Researcher: What surface does the binder cover? The target is a mycobacterial transcriptional regulator, possibly one domain of it, and the binder is a 93-residue minibinder.

Target sequence: MIRFEIRPLISLPWASRLGKMSEYPDLEHRMRRLMGDDWWNQEANRIAFETNPQYRDIVVTELRKAPWAPGIFKGVDRATNLARQSPLIGKHLGDTAEAQWHDWKKTLGDLRYPEKEWLRWLPRVISGDFDDGRHRITYLRAHRDPDHPVLVQVHH

Starting binder: MESDEVVEKVENVDEDEMEVWIDLYNKKGQKVELYVEIEKDDGGIMGNAVFIIENDDDDDDDKIFFNFEVPSKEELIKKLKKIIELYEKLVKQ

Co-folded model of the target and the binder:
């Protein structure tokens, strides 16, 4: 039920609840202050992202500090291009980072940072929401067009 | 030497961005990567660097991330030489 898919950013679920006290405490505090009760709501966050410059400023300022931010744009694009040329598109993905890493290494050979990082830790979409990767996808949205293709994993 | 190679690369980089990537293996046989992304804007030169030690496939890699800002290409070269020295020490452990 898990598949590798290349999706335009616009087709992915809209993230809510931006922030995580263990990893992004400043992002969480700023987004909760800005959004209030709407912090939980996907549609409200989409509207705020699209119409409120302060929302976008918070996203960019806080997420560029993340340990995954170095090279992420090149990593996503390179990973997506490698996957487009691969027989793994549309196939079942292993459930763990180790299994995903084994599948990509076996298929693509020796991989390097930054594309290695994206392939090892693919954003995961489950039932119209992100199980993992909502912060990385939101960061991409702040810097890329809505039709920009990204490699993700999808639970159907 | 890898420091000299990086200096030559910086001298020939496009105006707006540059990428440095190096991998070596430590005494335990682990791959140790250095990745640096460098961007130039009107205010100066910004860099984001990460050292990565690959662990066994069932463990997360160890990473050390940092950023820096330098006012010029000359200072960039000095900073990159220091980063590479730290990287080489990390590899030799």
């Amino acid at each position: 039920m898990i598949r590798f898919e290349i999706r335009p950013l616009i087709s992915l679920p809209w993230a809510s609840r931006l922030g995580k006290m263990s990893e992004y405490p400043d992002l969480e505090h700023r987004m909760r202050r800005l959004m209030g009760d709407d912090w939980w709501n996907q549609e409200a966050n989409r509207i705020a992202f699209e119409t409120n410059p302060q929302y976008r400023d918070i996203v960019v300022t806080e997420l560029r500090k993340a340990p995954w931010a170095p090279g992420i744009f090149k990593g996503v694009d390179r990973a997506t291009n490698l996957a487009r040329q691969s027989p793994l598109i549309g196939k079942h993905l292993g459930d763990t980072a180790e299994a995903q890493w084994h599948d990509w290494k076996k298929t693509l050979g020796d991989l390097r940072y930054p594309e290695k990082e994206w392939l090892r830790w693919l954003p995961r979409v489950i039932s119209g929401d992100f199980d993992d990767g909502r912060h990385r996808i939101t960061y991409l949205r702040a810097h890329r067009d809505p039709d920009h293709p990204v490699l993700v994993q999808v639970h159907h | 030497m890898e420091s000299d190679e990086v200096v030559e690369k910086v001298e020939n980089v496009d105006e707006d961005e540059m990428e440095v990537w190096i991998d070596l293996y430590n005494k335990k046989g682990q791959k140790v990567e250095l990745y640096v992304e460098i961007e130039k804007d009107d205010g100066g030169i910004m860099g984001n660097a990460v050292f990565i030690i690959e662990n066994d496939d069932d463990d997360d890699d160890d990473k050390i991330f940092f950023n820096f800002e330098v006012p010029s290409k000359e200072e960039l070269i000095k900073k990159l030489k220091k980063i590479i020295e730290l990287y080489e020490k990390l590899v030799k452990q």

Modeller: The binder's sheet and an acidic loop lie across target helices and loops. There the target's Pro67, Pro70, Gly71, Tyr113 and Pro114 offer packing surfaces, bordered by Lys74, Arg78, Arg112, Lys116 and Arg120. All structures and outcomes here are computational predictions, and real binding may differ.

Researcher: Take Glu19 to Lys with Asp61 to Ser. These binder acids, in strand 2 and the loop, form salt bridges with the target's Arg78 and Arg120 respectively.

Modeller: This variant is a much poorer predicted binder than the start, with no reliable placement. Removing acids and adding a lysine probably suits this basic surface badly.

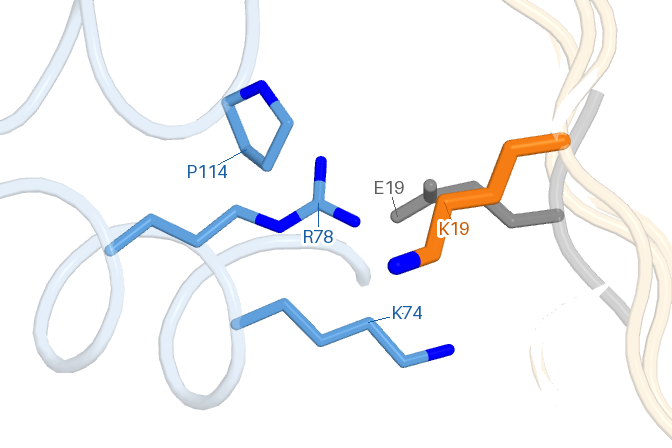
Glu19 to Lys beside Lys74, Arg78 and Pro114, with the old side chain gray, the new one orange and target residues blue. The close-ups each come from a single predicted structure, whose polar contacts are dashed; the text follows the consensus of the predictions, so the two can differ.

Researcher: What about Glu19 to Asn with Phe65 to Glu? Phe65, in strand 5, rests on the target's Pro67.

Modeller: Again a much poorer predicted binder, its position uncertain. Losing the salt bridge or putting a charge against proline could each be responsible.

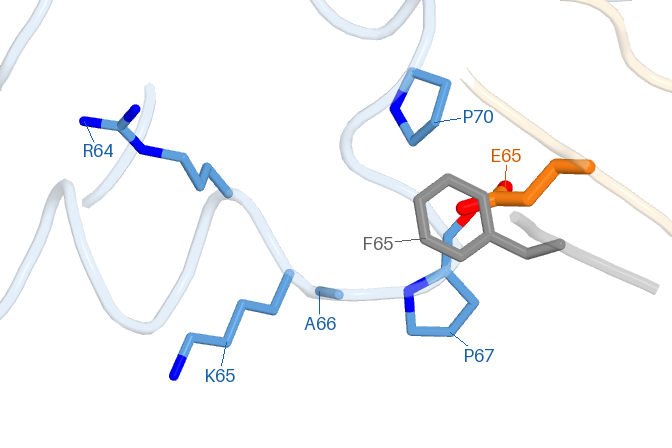
Phe65 to Glu near the target's Lys65, Pro67 and Pro70.

Researcher: And Gly47 to Ala, in strand 4, where glycine makes no lasting target contact?

Modeller: That is a better predicted binder and becomes the parent, the design that further edits build on. Alanine makes no lasting contact either, but may steady the strand. Binder Asp23 and Glu33 now pair with the target's Arg112, while Glu17 loses its pairing with target Lys74.

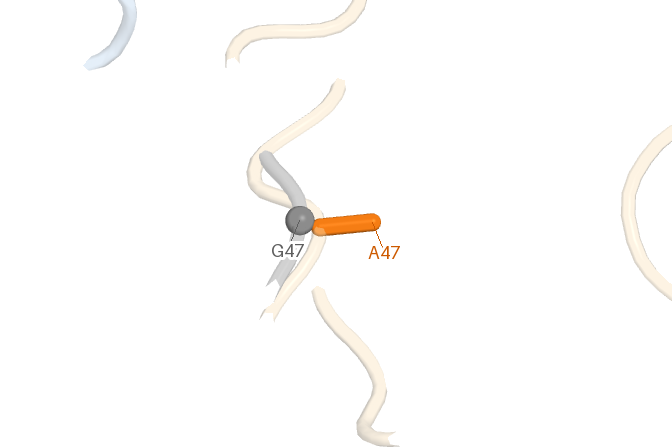
Gly47 to Ala, with no target residue close enough to draw.

Researcher: Glu19 to Asp? The glutamate lies against the target's Lys74 and pairs with Arg78.

Modeller: The result is a poorer predicted binder. Aspartate keeps those contacts, but binder Tyr35 leaves the target's Pro70. Perhaps the shorter acid pulls the sheet out of position.

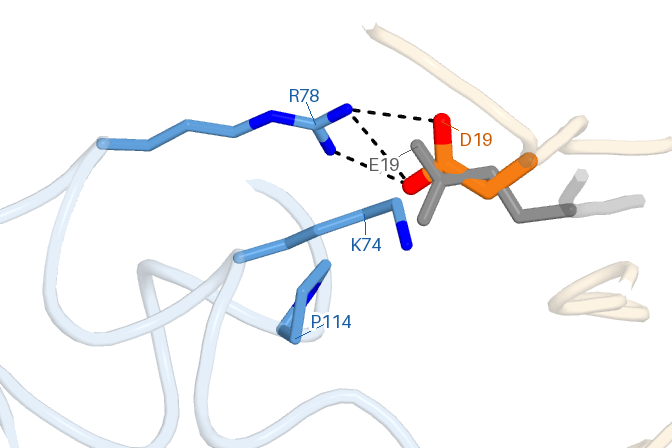
Glu19 to Asp beside the target's Lys74, Arg78 and Pro114.

Researcher: Consider Glu19 to Ser, Tyr35 to Phe and Val50 to Pro. Tyr35, in strand 3, covers the target's Pro70, Gly71, Tyr113 and Pro114; Val50, in strand 4, meets Tyr113.

Modeller: Together they give a much poorer predicted binder with no dependable pose. An acid and a hydroxyl disappear, and proline can disrupt a strand, so the cause is unresolved.

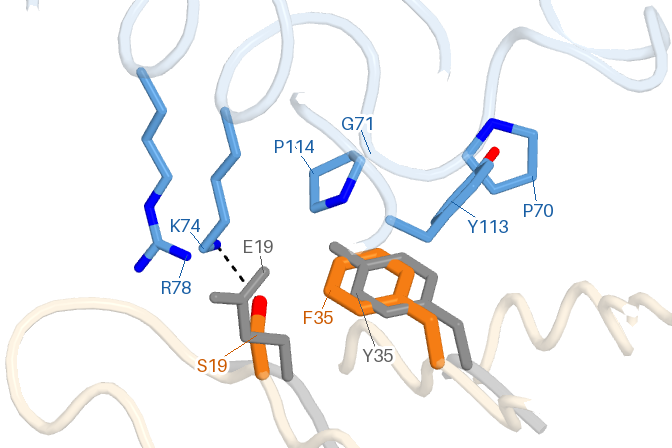
Tyr35 to Phe and Glu19 to Ser, with target residues including Pro70, Arg78 and Tyr113.

Researcher: Asn48 to Asp with Phe65 to Val? In the parent, strand 4's Asn48 touches the target's Pro70, and Phe65 touches its Lys65, Pro67 and Pro70.

Modeller: This is a better predicted binder, and both edits carry forward. Asp48 stays on Pro70, while Val65 fits against the target's Ala66, Pro67 and Pro70. Binder Glu17 and Asp61 regain their salt bridges. Valine's strand preference or the added negative charge may help.

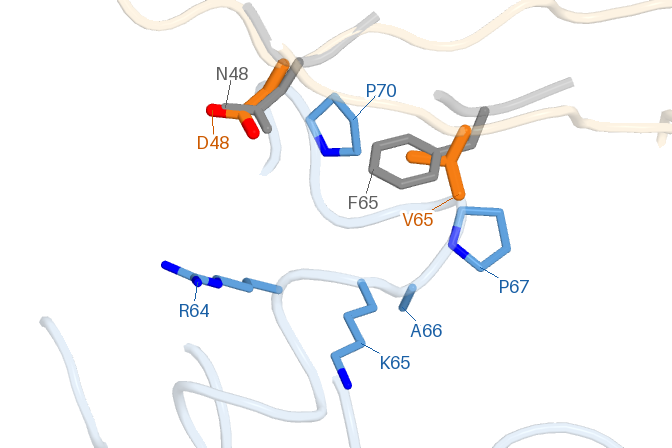
Phe65 to Val and Asn48 to Asp by the target's Ala66, Pro67 and Pro70.

Researcher: How about Glu11 to Tyr, Glu19 to Arg and Asp57 to Ile? Besides Glu19's contacts, the loop's Asp57 grazes the target's Arg120; Glu11, in strand 1, holds nothing steadily.

Modeller: They make a much poorer predicted binder. Tyr11 and Ile57 find no steady partner. Arg19 sits against the target's Lys74, which loses its salt bridges to binder Glu17 and Glu37, suggesting charge repulsion.

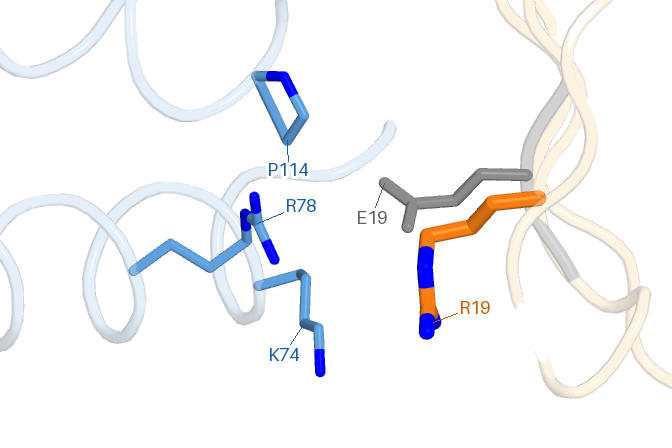
Glu19 to Arg near the target's Lys74, Arg78 and Pro114.

Researcher: Glu17 to Gln, Asp23 to Pro and Asp60 to Ala? In strand 2, Glu17 pairs with the target's Lys74 and Asp23 brushes Arg112; the loop's Asp60 rests on Trp121.

Modeller: That variant is a poorer predicted binder. Ala60 still meets Trp121, but Gln17 only skims Lys74 and Pro23 loses contact. The missing salt bridge or a proline-distorted strand could explain it.

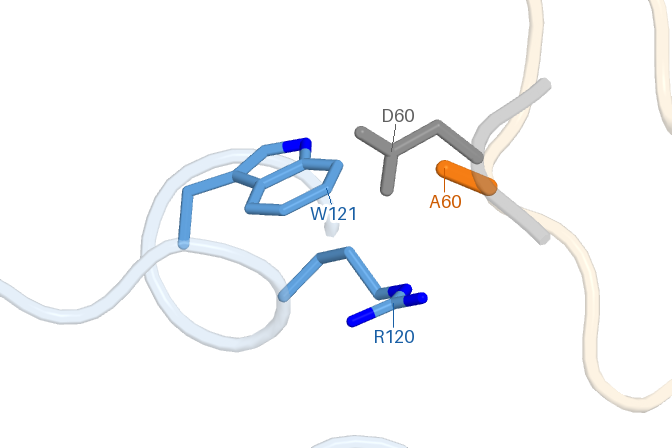
Asp60 to Ala near the target's Arg120 and Trp121, with the old binder laid onto the new pose.

Researcher: Tyr35 to Leu with Asp58 to Gln? Tyr35 spans the target's Pro70 and Tyr113 patch, whereas the loop's Asp58 has no regular partner.

Modeller: A much poorer predicted binder results, without a trustworthy placement. Leucine probably cannot replace the broad ring, though the loop also loses charge.

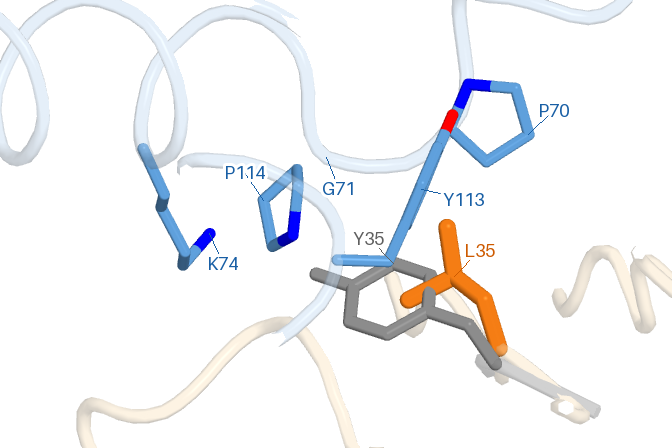
Tyr35 to Leu near the target's Pro70, Gly71, Tyr113 and Pro114, with the variant laid onto the earlier design's pose.

Researcher: Suppose Glu19 to Arg, at the acid facing the target's Arg78, comes with Asp58 to Glu instead.

Modeller: It is a poorer predicted binder than the parent. Glu58 just reaches the target's Arg120, but Arg19 presses against Arg78, and binder Glu37 loses target Lys74. Like charges again seem unwelcome.

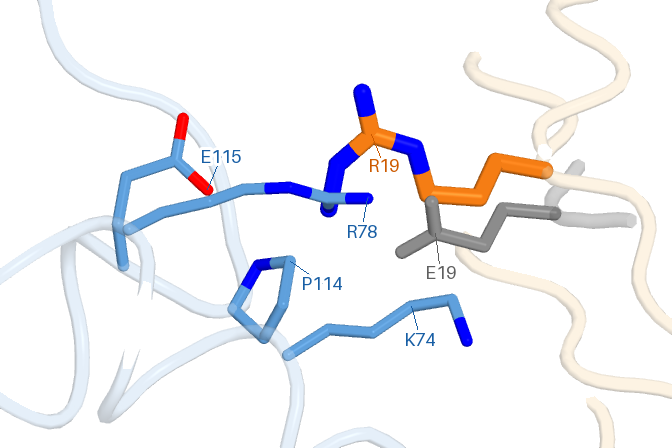
Glu19 to Arg among the target's Lys74, Arg78, Pro114 and Glu115.

Researcher: Trp21 to Tyr, Glu37 to Asp and Met46 to Arg? Trp21, in strand 2, lies on the target's Arg112 and hydrogen-bonds to Tyr113's backbone. Glu37, in strand 3, engages the target's Gly71 backbone and Lys74. Met46, in strand 4, has no stable contact.

Modeller: The combination is a better predicted binder and becomes the parent. Tyr21 hydrogen-bonds to the target's Arg78 and lies against Arg112 and Pro114. Asp37 keeps its partners and nestles against Gly71. That closer fit may outweigh placing Arg46 near the target's Arg64, but no edit can be credited alone.

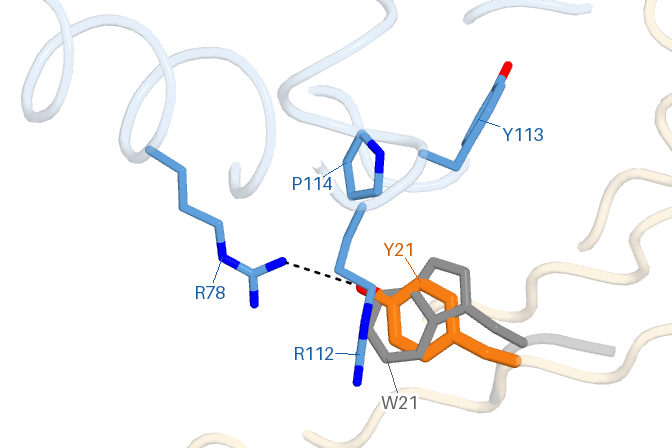
Trp21 to Tyr with the target's Arg78, Arg112, Tyr113 and Pro114.

Researcher: Glu11 to Arg, Val50 to Ile and Asp57 to Trp? Glu11 now pairs with the target's Arg112, Val50 touches Pro70 and Tyr113, and Asp57's backbone bonds to Arg120.

Modeller: Here we have a much poorer predicted binder. Ile50 keeps its contacts and Trp57 adds packing on the target's Lys105, Lys116 and Arg120. However, Arg11 loses its partner, and binder Val13 and Glu17 leave target Lys74. The extra loop packing apparently cannot compensate.

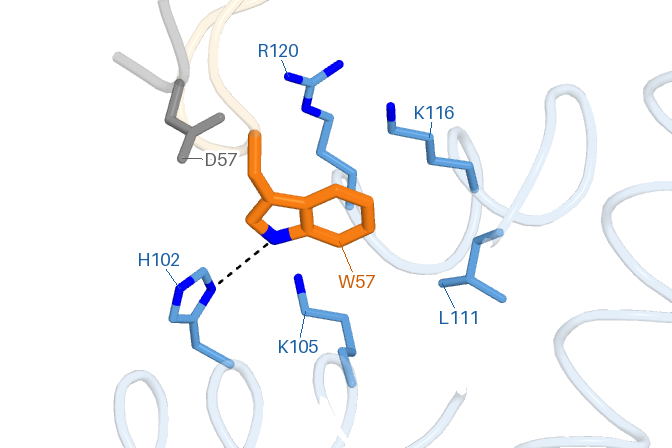
Asp57 to Trp near the target's Lys105, Lys116 and Arg120.

Researcher: Met18 to Gly in strand 2, with Leu86 to Asn in helix 2? Neither has a steady target contact.

Modeller: This gives a poorer predicted binder. Gly18 grazes the target's Lys74, which binder Val13 and Glu19 no longer lie against, and Asn86 stays away. Removing hydrophobic side chains may loosen the binder's fold.

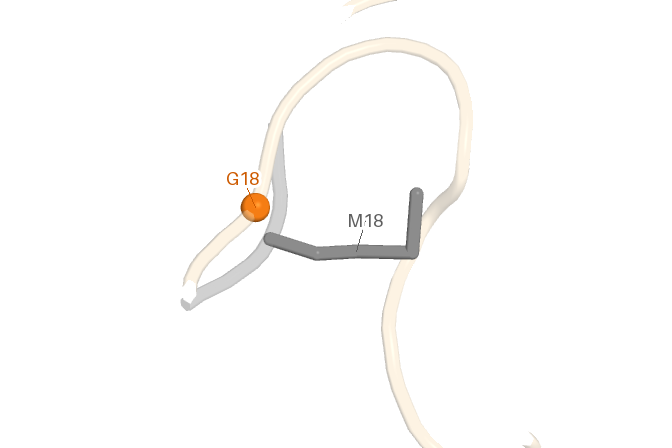
Met18 to Gly, with no target residue within drawing distance.

Researcher: Glu33 to Gln with Ala49 to Val? Glu33, in strand 3, lightly touches the target's Tyr113 and Lys116; Ala49, in strand 4, brushes Pro70.

Modeller: The pair makes a much poorer predicted binder. Gln33 hydrogen-bonds to Tyr113's backbone, but Val49 loses contact, and binder Tyr35 and Asp37 come off the target's Pro70 and Gly71. The sheet seems less well seated.

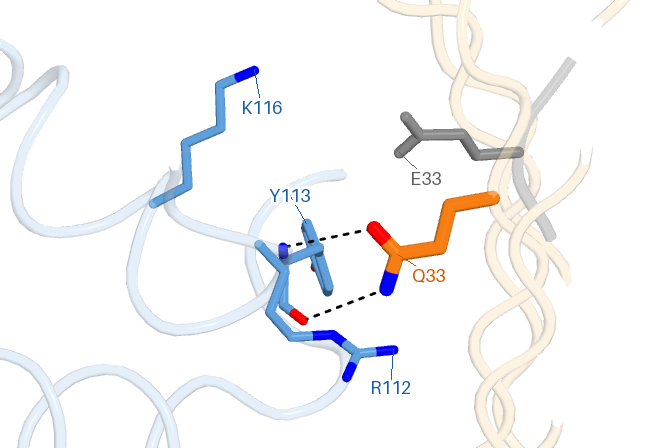
Glu33 to Gln near the target's Arg112, Tyr113 and Lys116.

Researcher: And Ala49 to Val with Ser3 to Met and Asp58 to Glu? Neither Ser3, in helix 1, nor Asp58 contacts the target consistently.

Modeller: That is a poorer predicted binder. Glu58's backbone bonds to the target's Arg120, while Met3 and Val49 lack steady contacts, and binder Glu11 loses target Arg112. Extra bulk at 49 is a shared suspect, though never isolated.

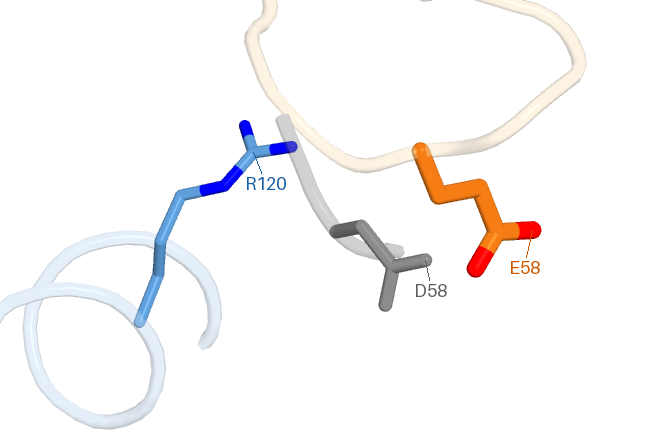
Asp58 to Glu by the target's Arg120, with the old binder laid onto the new pose.

Researcher: Val20 to Ile in strand 2, Asp58 to Glu, and Asn67 to Leu in strand 5? None has a lasting target partner.

Modeller: The variant is a much poorer predicted binder. Only Leu67 gains contacts, on the target's Arg64 and Lys65, while binder Tyr21 leaves target Pro114. These shifts do not explain so large a drop.

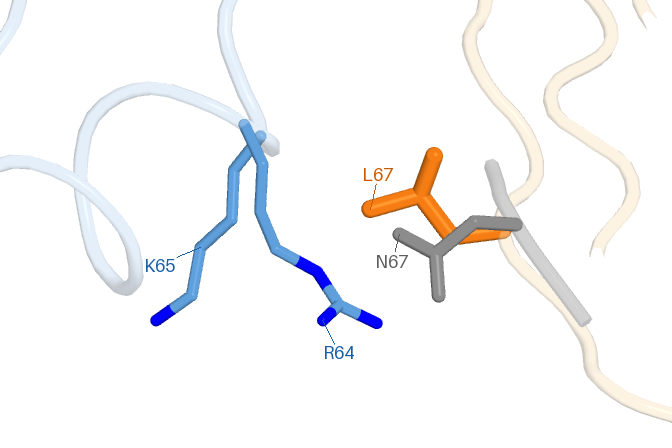
Asn67 to Leu against the target's Arg64 and Lys65.

Researcher: What does Val50 to Ile do alone, where valine meets the target's Pro70 and Tyr113?

Modeller: It yields a much poorer predicted binder. Isoleucine touches the same residues, but binder Glu11 loses target Arg112, and Val13 and Glu17 stop packing on target Lys74. The added bulk may displace the sheet, which could also account for the earlier variant containing Ile50.

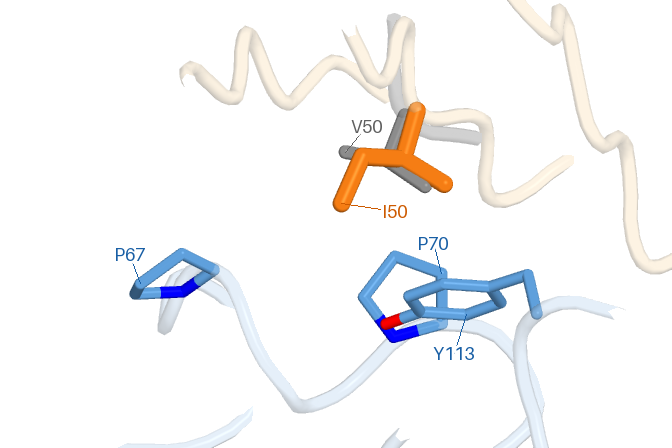
Val50 to Ile beside the target's Pro67, Pro70 and Tyr113.

Researcher: Which design is best overall?

Modeller: The one carrying Trp21 to Tyr, Glu37 to Asp, Met46 to Arg, Gly47 to Ala, Asn48 to Asp and Phe65 to Val. It is a much better predicted binder than the start, with a confidently modelled interface.

Final sequence: MESDEVVEKVENVDEDEMEVYIDLYNKKGQKVELYVDIEKDDGGIRADAVFIIENDDDDDDDKIVFNFEVPSKEELIKKLKKIIELYEKLVKQ

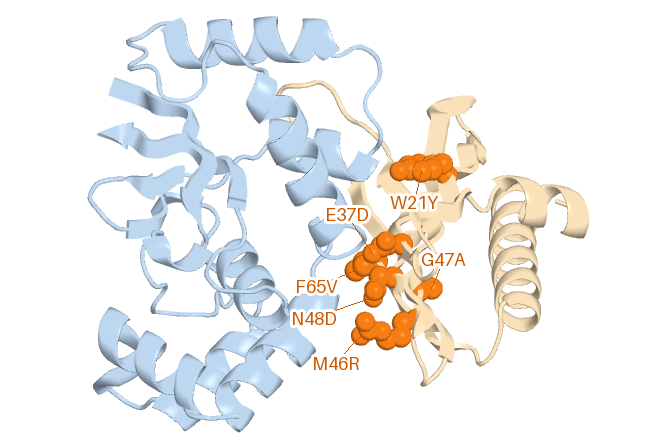
The final complex, with the target pale blue, the binder pale orange and side chains that differ from the start as orange spheres.

Researcher: So what does this target want?

Modeller: The predictions favor close packing bordered by acids. Binder Tyr35, Val50, Ile52 and Val65 cover the target's proline and Tyr113 patch, with an aromatic ring at 35 and compact valines at 50 and 65. Binder Tyr21 both packs and hydrogen-bonds, and alanine beats glycine at 47.

Around them, binder Glu17 and Asp37 pair with target Lys74, Glu19 with Arg78, Glu11 with Arg112, Glu54 with Lys116, and Asp61 with Arg120. Binder Lys63 complements the target's Glu117.

The predictions argue against shortening Glu19 or enlarging Val50. Less certainly, since those edits came in groups, they discourage positive charge at 19, prolines in strands, bulk at 49 and stripping hydrophobic residues from the binder's fold.